User: Which surface of the Ralstonia DUF2807 domain-containing protein does this nanobody cover?

Target: MNSSKTLVQNNQRIVIESPGGMGIVGNGRSATAVRVIEGTFRSLVIEGAFDVCVVPGGPAETVISGDENLLQLMVLRVADGVLTVALEQNVAYSNANLLQLQLRAPEIVSVRLGGRGSVTLRDVLQDGIAIEISGSGSVTAAGQVSAALLRLTGVGRIDTSALQAEYVAIAVNGEGDVEAFASERAVVHVTGAGHVRLLGEPADRDVRCGPAGTVTLVAR

Starting nanobody: EVQLVESGGGLVQPGGSLRLSCAASGFTFSISRMSWVRQAPGKGLEWIGRIGVRGDTDYNPSLKSLVTISRDNSKNTLYLQMNSLRAEDTATYYCAREFPYFDEDFTGPKFTMDYWGQGTTVTVSS

Predicted structure:
Amino acid sequence: MNSSKTLVQNNQRIVIESPGGMGIVGNGRSATAVRVIEGTFRSLVIEGAFDVCVVPGGPAETVISGDENLLQLMVLRVADGVLTVALEQNVAYSNANLLQLQLRAPEIVSVRLGGRGSVTLRDVLQDGIAIEISGSGSVTAAGQVSAALLRLTGVGRIDTSALQAEYVAIAVNGEGDVEAFASERAVVHVTGAGHVRLLGEPADRDVRCGPAGTVTLVAR
Amino acid sequence: EVQLVESGGGLVQPGGSLRLSCAASGFTFSISRMSWVRQAPGKGLEWIGRIGVRGDTDYNPSLKSLVTISRDNSKNTLYLQMNSLRAEDTATYYCAREFPYFDEDFTGPKFTMDYWGQGTTVTVSS
């Protein structure tokens, strides 16, 4: 959309000029909808400010909630084994209610979070999980795995302290925080000003931390 | 320390069946992906198959009709059932723990076998 638009009062929508689209104001009407997800996926990509809770079990489906008019713009699409959750292309918005998603899926092995949303994974039981945050959002996971791979390139937070892992690999390139547990082995690489708290006192450790960052090995 | 101990090998006649066991200790078996690998005399390693945390299995296509992998998490034991054995199935059989890792470009999990057993020998001969 390339139109220039004047702010208009009295019973007309307020349209703000922007490259690529118009701003949309959440209408403040809380709504809930069920979406059945078609396709097979084990990877989750969140693009935007969504609050996502992954619930194990059952066929893939989701319950979404938030401002009614914004829910109609949500895209939940599966391609190449990846479920992507986003708003329609280039939508700028001012929300009144948090956009929330409860995702039912048997297993999610990879989560990528952009922007300022959140993802919570409960009752994880699987061989491995990979978590990447490129913005200012957060991911929390709890359960048991053999390995967790955690990458943080922005100022967000990854909290896997309640995820019982034997091996953890952590890369922090930004200023965010990671808290994780490893019982046997950890590889930690901090190149920015971020903070890593490593629980579990793993005997096999490879820690590389630049001068602006910190890595704290938490005693048990 | 991680230990994997295979057992159940021995001499078996062609057409026979055999079940191998792998006793695991020193790690949390119930959350580990496990594999079976074999090596025939004078040959390289041949992957047989794997079993995941939830019991899902994946097999070498050339061996799929001959083998079944199972696990008993209450006994920390991995099993390999082999049927209709042939002379070419003569080999040392190893169990191994698989461990996921990611490339630097985050393109998806790859696997390495970080701990191996000592092996158990199966000889198929009349």

Reply: It covers neighboring strands and their loops. The target's strands offer hydrophobic Ala130, Ala147 and Leu149, while its loops carry polar Asp127, Gln144, Ser146 and Glu166. Numbering is sequential along each chain. All structures and binding outcomes here are computed rather than measured.

User: Taking that nanobody as the working design, summarise the effect of mutating arginine 54 to tyrosine.

Reply: Reduced predicted binding. Arg54 in CDR2 forms a salt bridge with target Glu107 and a hydrogen bond to Leu125's backbone. Losing the charge may matter, but the mutant cannot be placed reliably.

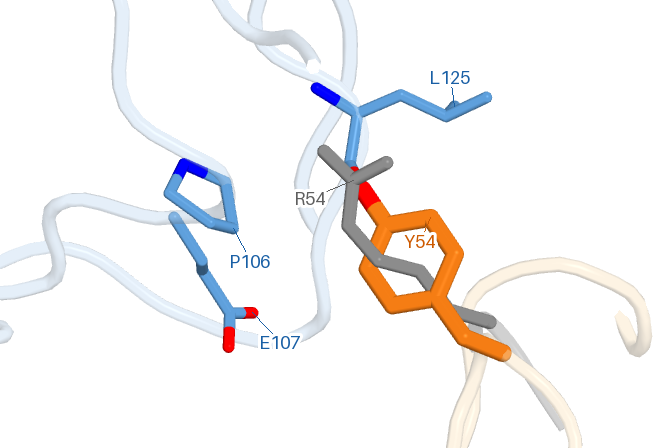
Arginine 54 to tyrosine near Pro106, Glu107 and Leu125, with the old side chain gray, the new one orange and target residues blue. Each close-up shows one of several predicted models, with close polar atoms joined by dashes; the text goes by what most predictions agree on, which may be fewer bonds.

User: Is the proline 100 to lysine mutant going to bind worse?

Reply: Yes, worse, by prediction. Pro100 in CDR3 rests against target Ala147. A long, charged lysine may suit that spot poorly, though its contacts are uncertain.

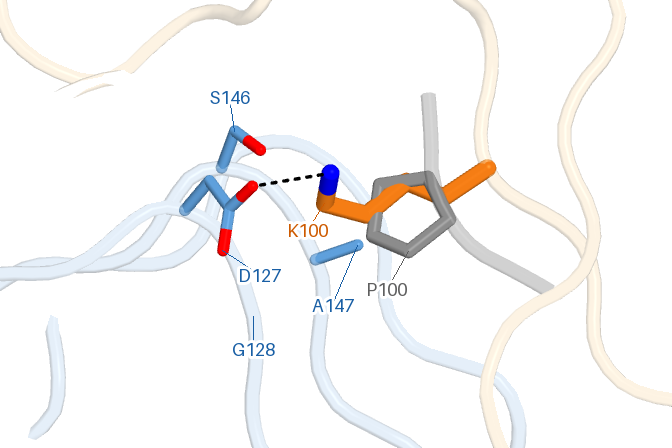
Proline 100 to lysine, near target Asp127 and Ala147.

User: Does combining isoleucine 31 to tyrosine, valine 53 to histidine and proline 100 to phenylalanine outperform the working design?

Reply: No, it is predicted to underperform. Ile31 in CDR1 meets target Gln144 through Ser146, and Val53 in CDR2 meets Leu125 through Asp127. Three larger rings might crowd the interface, but no dependable pose emerges and none can be blamed individually.

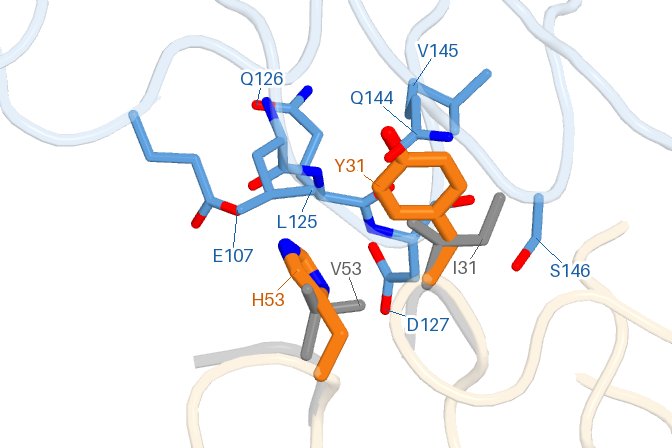
Isoleucine 31 to tyrosine and valine 53 to histidine, overlaid on the earlier pose near target Leu125 and Gln144.

User: With serine 32 to asparagine, arginine 54 to tryptophan and phenylalanine 99 to asparagine, would the binder hold more firmly?

Reply: No, less firmly, as modelled. Ser32 only grazes target Ser146, but the other mutations remove Arg54's charge and the CDR3 ring covering target Ala147 and Tyr167. Either loss could matter; the new pose is unresolved.

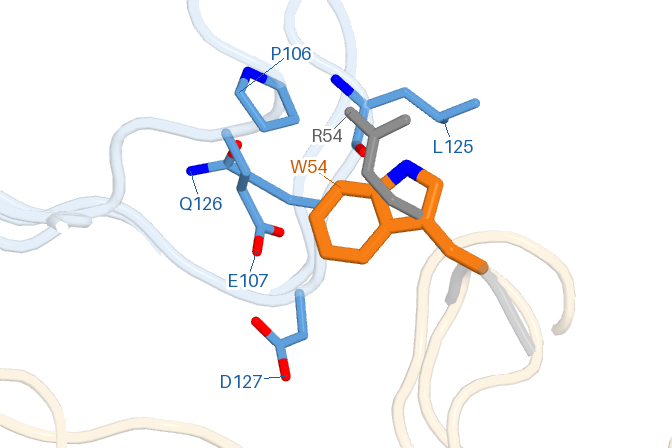
Arginine 54 to tryptophan, overlaid on the earlier pose near target Glu107 and Leu125.

User: Does threonine 28 to alanine push affinity up or down?

Reply: Down, in the prediction. Thr28 in CDR1 hydrogen-bonds to target Glu166 through both backbone and side chain. Alanine lacks the hydroxyl, a plausible cause, although the mutant's placement is uncertain.

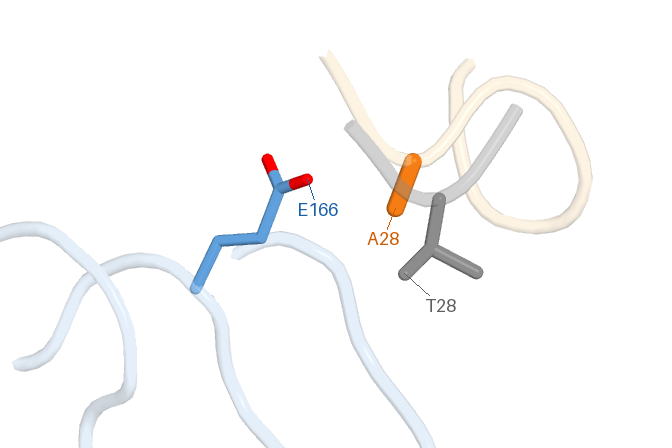
Threonine 28 to alanine, beside target Glu166.

User: Give me a call on phenylalanine 111 to tyrosine: keep, cut or indifferent?

Reply: Keep; predicted binding improves greatly, making this the working design. Phe111 in CDR3 hardly reaches target Asp127, whereas tyrosine lies against it and donates a hydrogen bond. Pairing hydroxyl with carboxylate likely explains the gain. Binder Pro100 also trades Ala147 for Asp127, while binder Arg33 loses both its Asp127 salt bridge and an unfavorable approach to target Arg42.

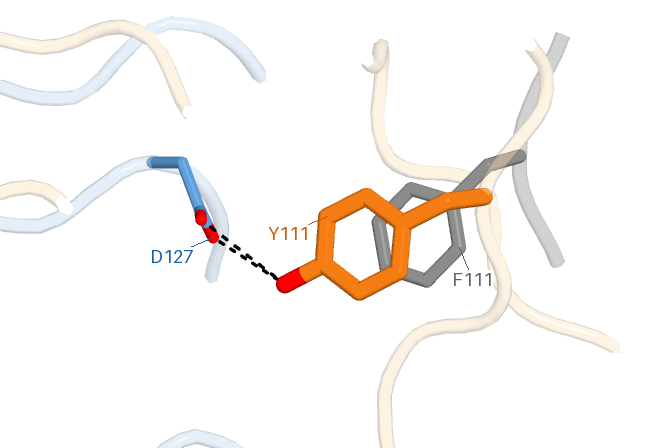
Phenylalanine 111 to tyrosine, beside target Asp127.

User: What follows from isoleucine 31 to leucine, phenylalanine 99 to threonine and threonine 107 to valine?

Reply: Weaker computed binding. Leu31 retains only target Gln144, losing the Ser146 hydrogen bond, and Thr99 makes no lasting contact. Val107's new backbone bond to target Ser43 apparently cannot compensate.

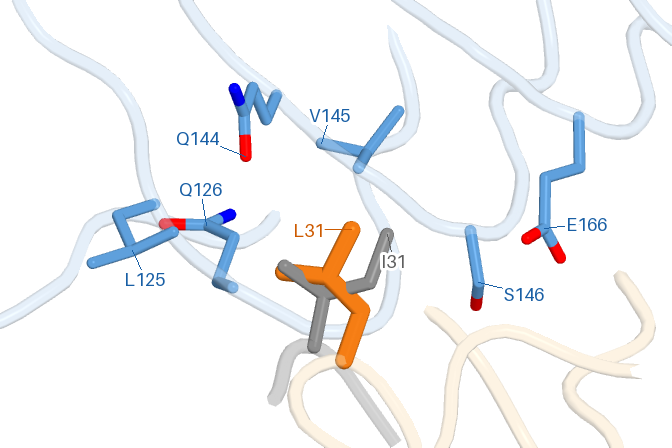
Isoleucine 31 to leucine, near target Gln144, Val145 and Ser146.

User: Will serine 30 to arginine bind worse?

Reply: No, about equally, by prediction, so the working design stays. Ser30 has no stable contact, while arginine reaches target Gln144. That hydrogen bond may merely replace one with water.

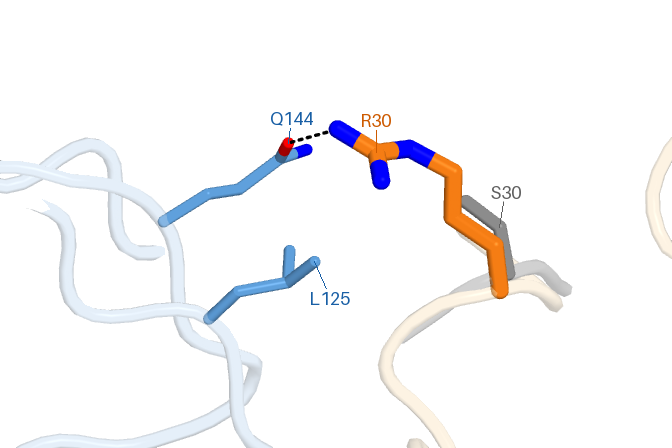
Serine 30 to arginine, near target Leu125 and Gln144.

User: Is it correct that isoleucine 31 to aspartate outperforms the working design?

Reply: No, it is expected to underperform. Aspartate hydrogen-bonds to target Gln144 and touches Glu166, but gives up Val145 and Ser146. The pose shifts, and binder Thr28 loses its Glu166 bonds while other polar contacts form. Charge seems a poor substitute for nonpolar packing here.

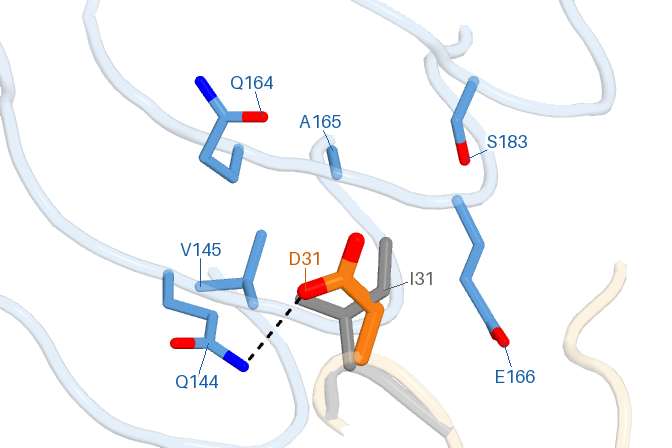
Isoleucine 31 to aspartate near target Gln144 and Glu166, with the old binder overlaid on the new pose.

User: Would isoleucine 31 to valine give a firmer hold?

Reply: Yes, a firmer predicted hold, and it joins the working design. Valine keeps the packing against target Gln144 and Val145 and the backbone bond to Ser146, while binder Phe106 loses a backbone bond to target Ser110. These contacts do not explain the gain.

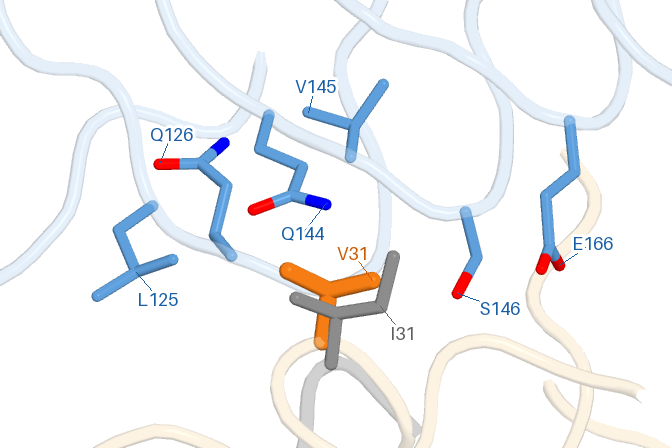
Isoleucine 31 to valine, near target Gln144, Val145 and Ser146.

User: Which way does affinity move with threonine 28 to asparagine, serine 30 to arginine and phenylalanine 106 to leucine?

Reply: Sharply up, as computed, and all three carry forward. Asn28 bonds to target Gln144 instead of Glu166, and Arg30 leans on target Leu125. In CDR3, Leu106 keeps target Glu132, Leu149 and Arg151, exchanging Ala130 and Ile131 for Arg112. Binder Phe99 also gains contact with Ser146 and Glu166. The loops may settle better together, but no single mutation earns the credit.

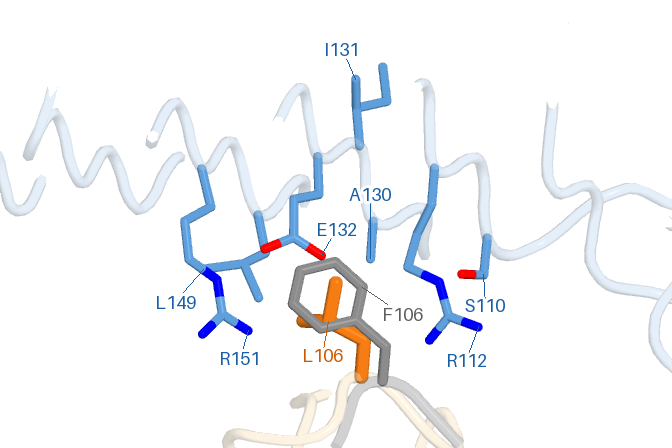
Phenylalanine 106 to leucine, near target Arg112, Glu132, Leu149 and Arg151.

User: Keep, cut or indifferent: arginine 54 to phenylalanine, arginine 97 to valine and phenylalanine 99 to methionine?

Reply: Cut; predicted binding worsens greatly. Phe54 cannot hydrogen-bond to target Leu125's backbone, Val97 forfeits a salt bridge with target Glu166, and Met99 retains only target Tyr167. Polar pairing and packing disappear together, so their shares are unclear.

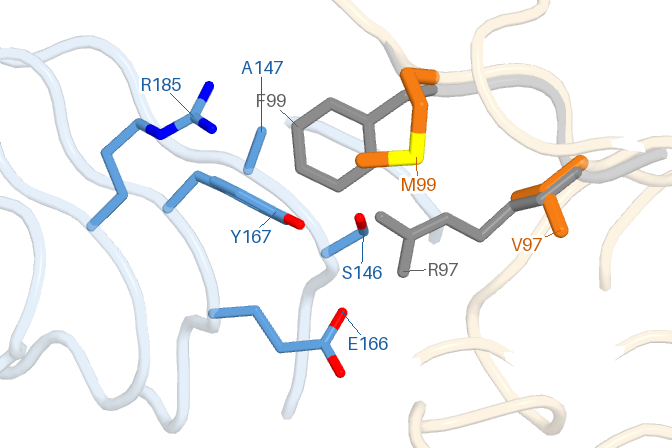
Phenylalanine 99 to methionine and arginine 97 to valine, near target Glu166 and Tyr167.

User: Summarise the effect of phenylalanine 27 to arginine, phenylalanine 102 to tyrosine and proline 109 to glutamate.

Reply: Greatly reduced modelled binding. Pro109's contact with target Val109 gives way to a negative charge near Asp127, which probably repels it. Tyr102 leaves target Gly128 and Ala130 for Ala147 and Ala148. New hydrogen bonds, from Tyr102 to target Ile129's backbone and from Arg27's backbone to target Gln144, do not rescue the combination.

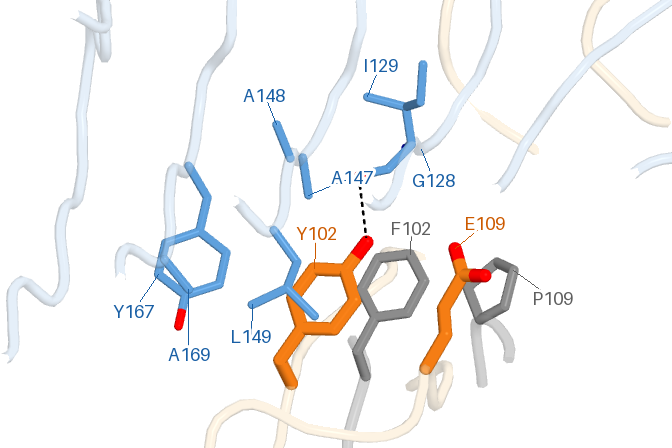
Phenylalanine 102 to tyrosine and proline 109 to glutamate, with target Ile129 and Leu149 and the old binder overlaid on the new pose.

User: Is binding worse with arginine 30 to asparagine, valine 53 to isoleucine and phenylalanine 99 to tryptophan?

Reply: Yes, far worse, by prediction. Asn30 loses target Leu125, Ile53 loses target Asp127, and Trp99 keeps only target Tyr167. Binder Arg97's salt bridge also breaks. Extra bulk may disturb the fit, though no mutation is tested alone.

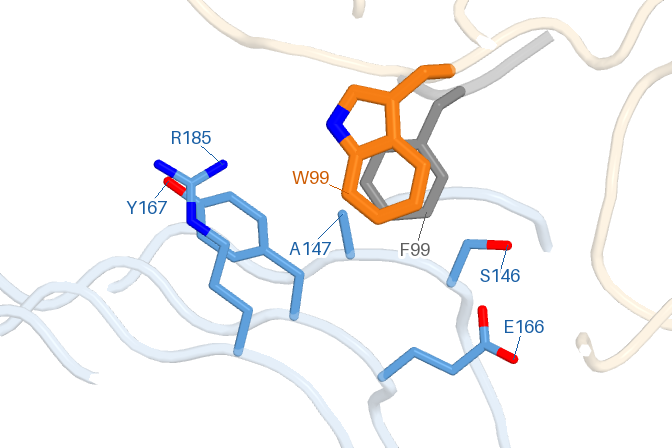
Phenylalanine 99 to tryptophan, near target Ala147, Glu166 and Tyr167.

User: Does phenylalanine 102 to leucine outperform the working design?

Reply: No, its predicted binding falls far short. The CDR3 ring spans target Gly128, Ile129, Ala130 and Leu149, while leucine reaches only Leu149. Glycine and alanine leave a strand relatively exposed, which probably suits a broad, flat ring.

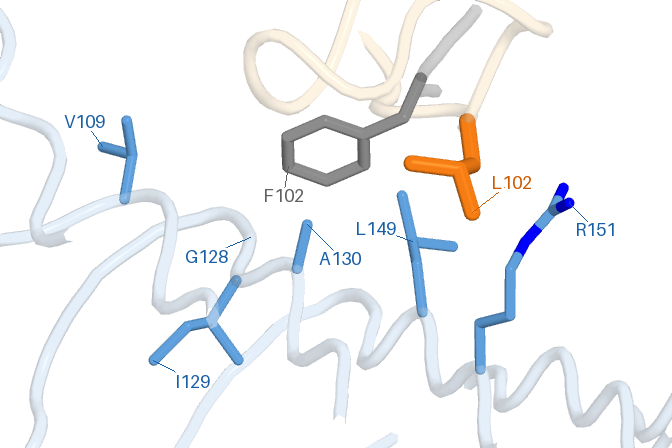
Phenylalanine 102 to leucine, near target Gly128, Ala130 and Leu149.

User: Would tyrosine 111 to tryptophan hold the target more firmly?

Reply: No, less firmly, as modelled. Tryptophan still touches target Asp127 but loses the hydrogen bond, and binder Pro100 loses its packing. With phenylalanine also predicted weaker here, tyrosine's hydroxyl appears more important than ring size.

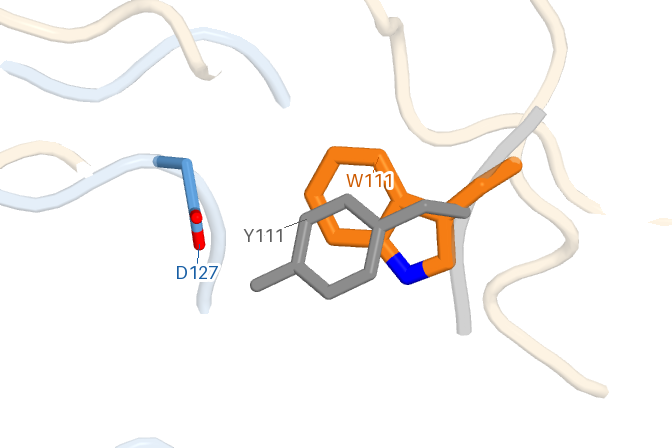
Tyrosine 111 to tryptophan, beside target Asp127.

User: Do valine 31 to isoleucine, phenylalanine 99 to asparagine and glycine 108 to phenylalanine push affinity up or down?

Reply: Steeply down, in the prediction. Ile31 lacks the backbone bond to target Ser146, Asn99 merely brushes that serine, and binder Arg97's salt bridge goes. Phe108, like glycine, scarcely meets the target. Lost ring packing at 99 is a plausible but unisolated cause.

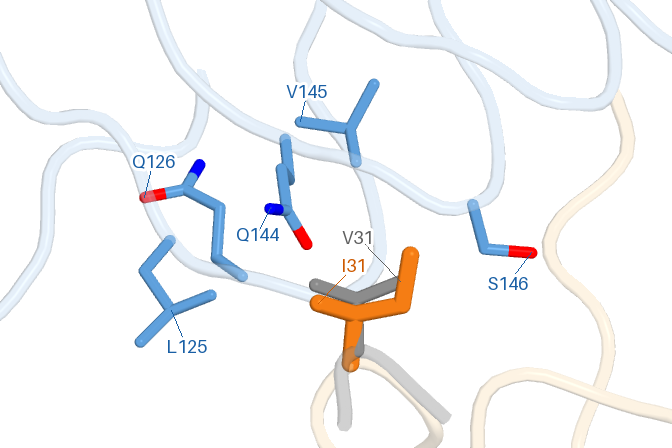
Valine 31 to isoleucine, near target Leu125, Gln144 and Ser146.

User: Which design is best overall?

Reply: The one combining threonine 28 to asparagine, serine 30 to arginine, isoleucine 31 to valine, phenylalanine 106 to leucine and phenylalanine 111 to tyrosine. It is predicted to bind far better than the start, with a confidently modelled interface.

Final nanobody: EVQLVESGGGLVQPGGSLRLSCAASGFNFRVSRMSWVRQAPGKGLEWIGRIGVRGDTDYNPSLKSLVTISRDNSKNTLYLQMNSLRAEDTATYYCAREFPYFDEDLTGPKYTMDYWGQGTTVTVSS

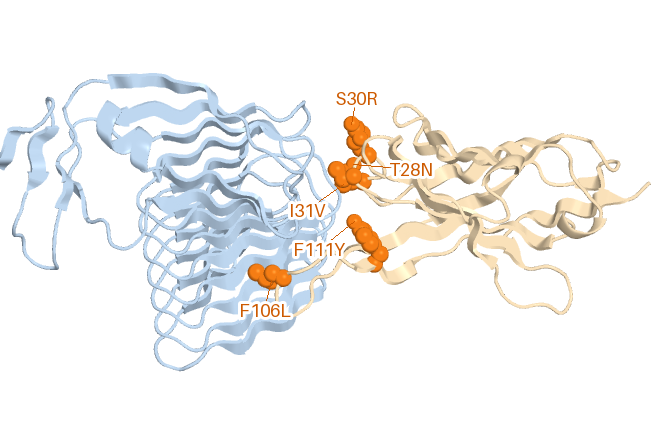
The final complex, with the target pale blue, the binder pale orange and side chains differing from the start as orange spheres.

User: What does this target want from a binder?

Reply: The predictions most clearly favor Tyr111 donating a hydrogen bond to target Asp127, Phe102 lying across the strands, and compact, nonpolar Val31 against the Gln144 to Ser146 loop. They also favor retaining Pro100 and Arg54, which bonds to target Leu125's backbone. Support for Phe99's ring over target Ala147 and Tyr167, Arg97's salt bridge to target Glu166, and the Asn28, Arg30 and Leu106 set comes only from combined mutations. They disfavor aspartate at binder position 31, lysine at 100, leucine at 102, tryptophan at 111 and, more tentatively, negative charge facing target Asp127.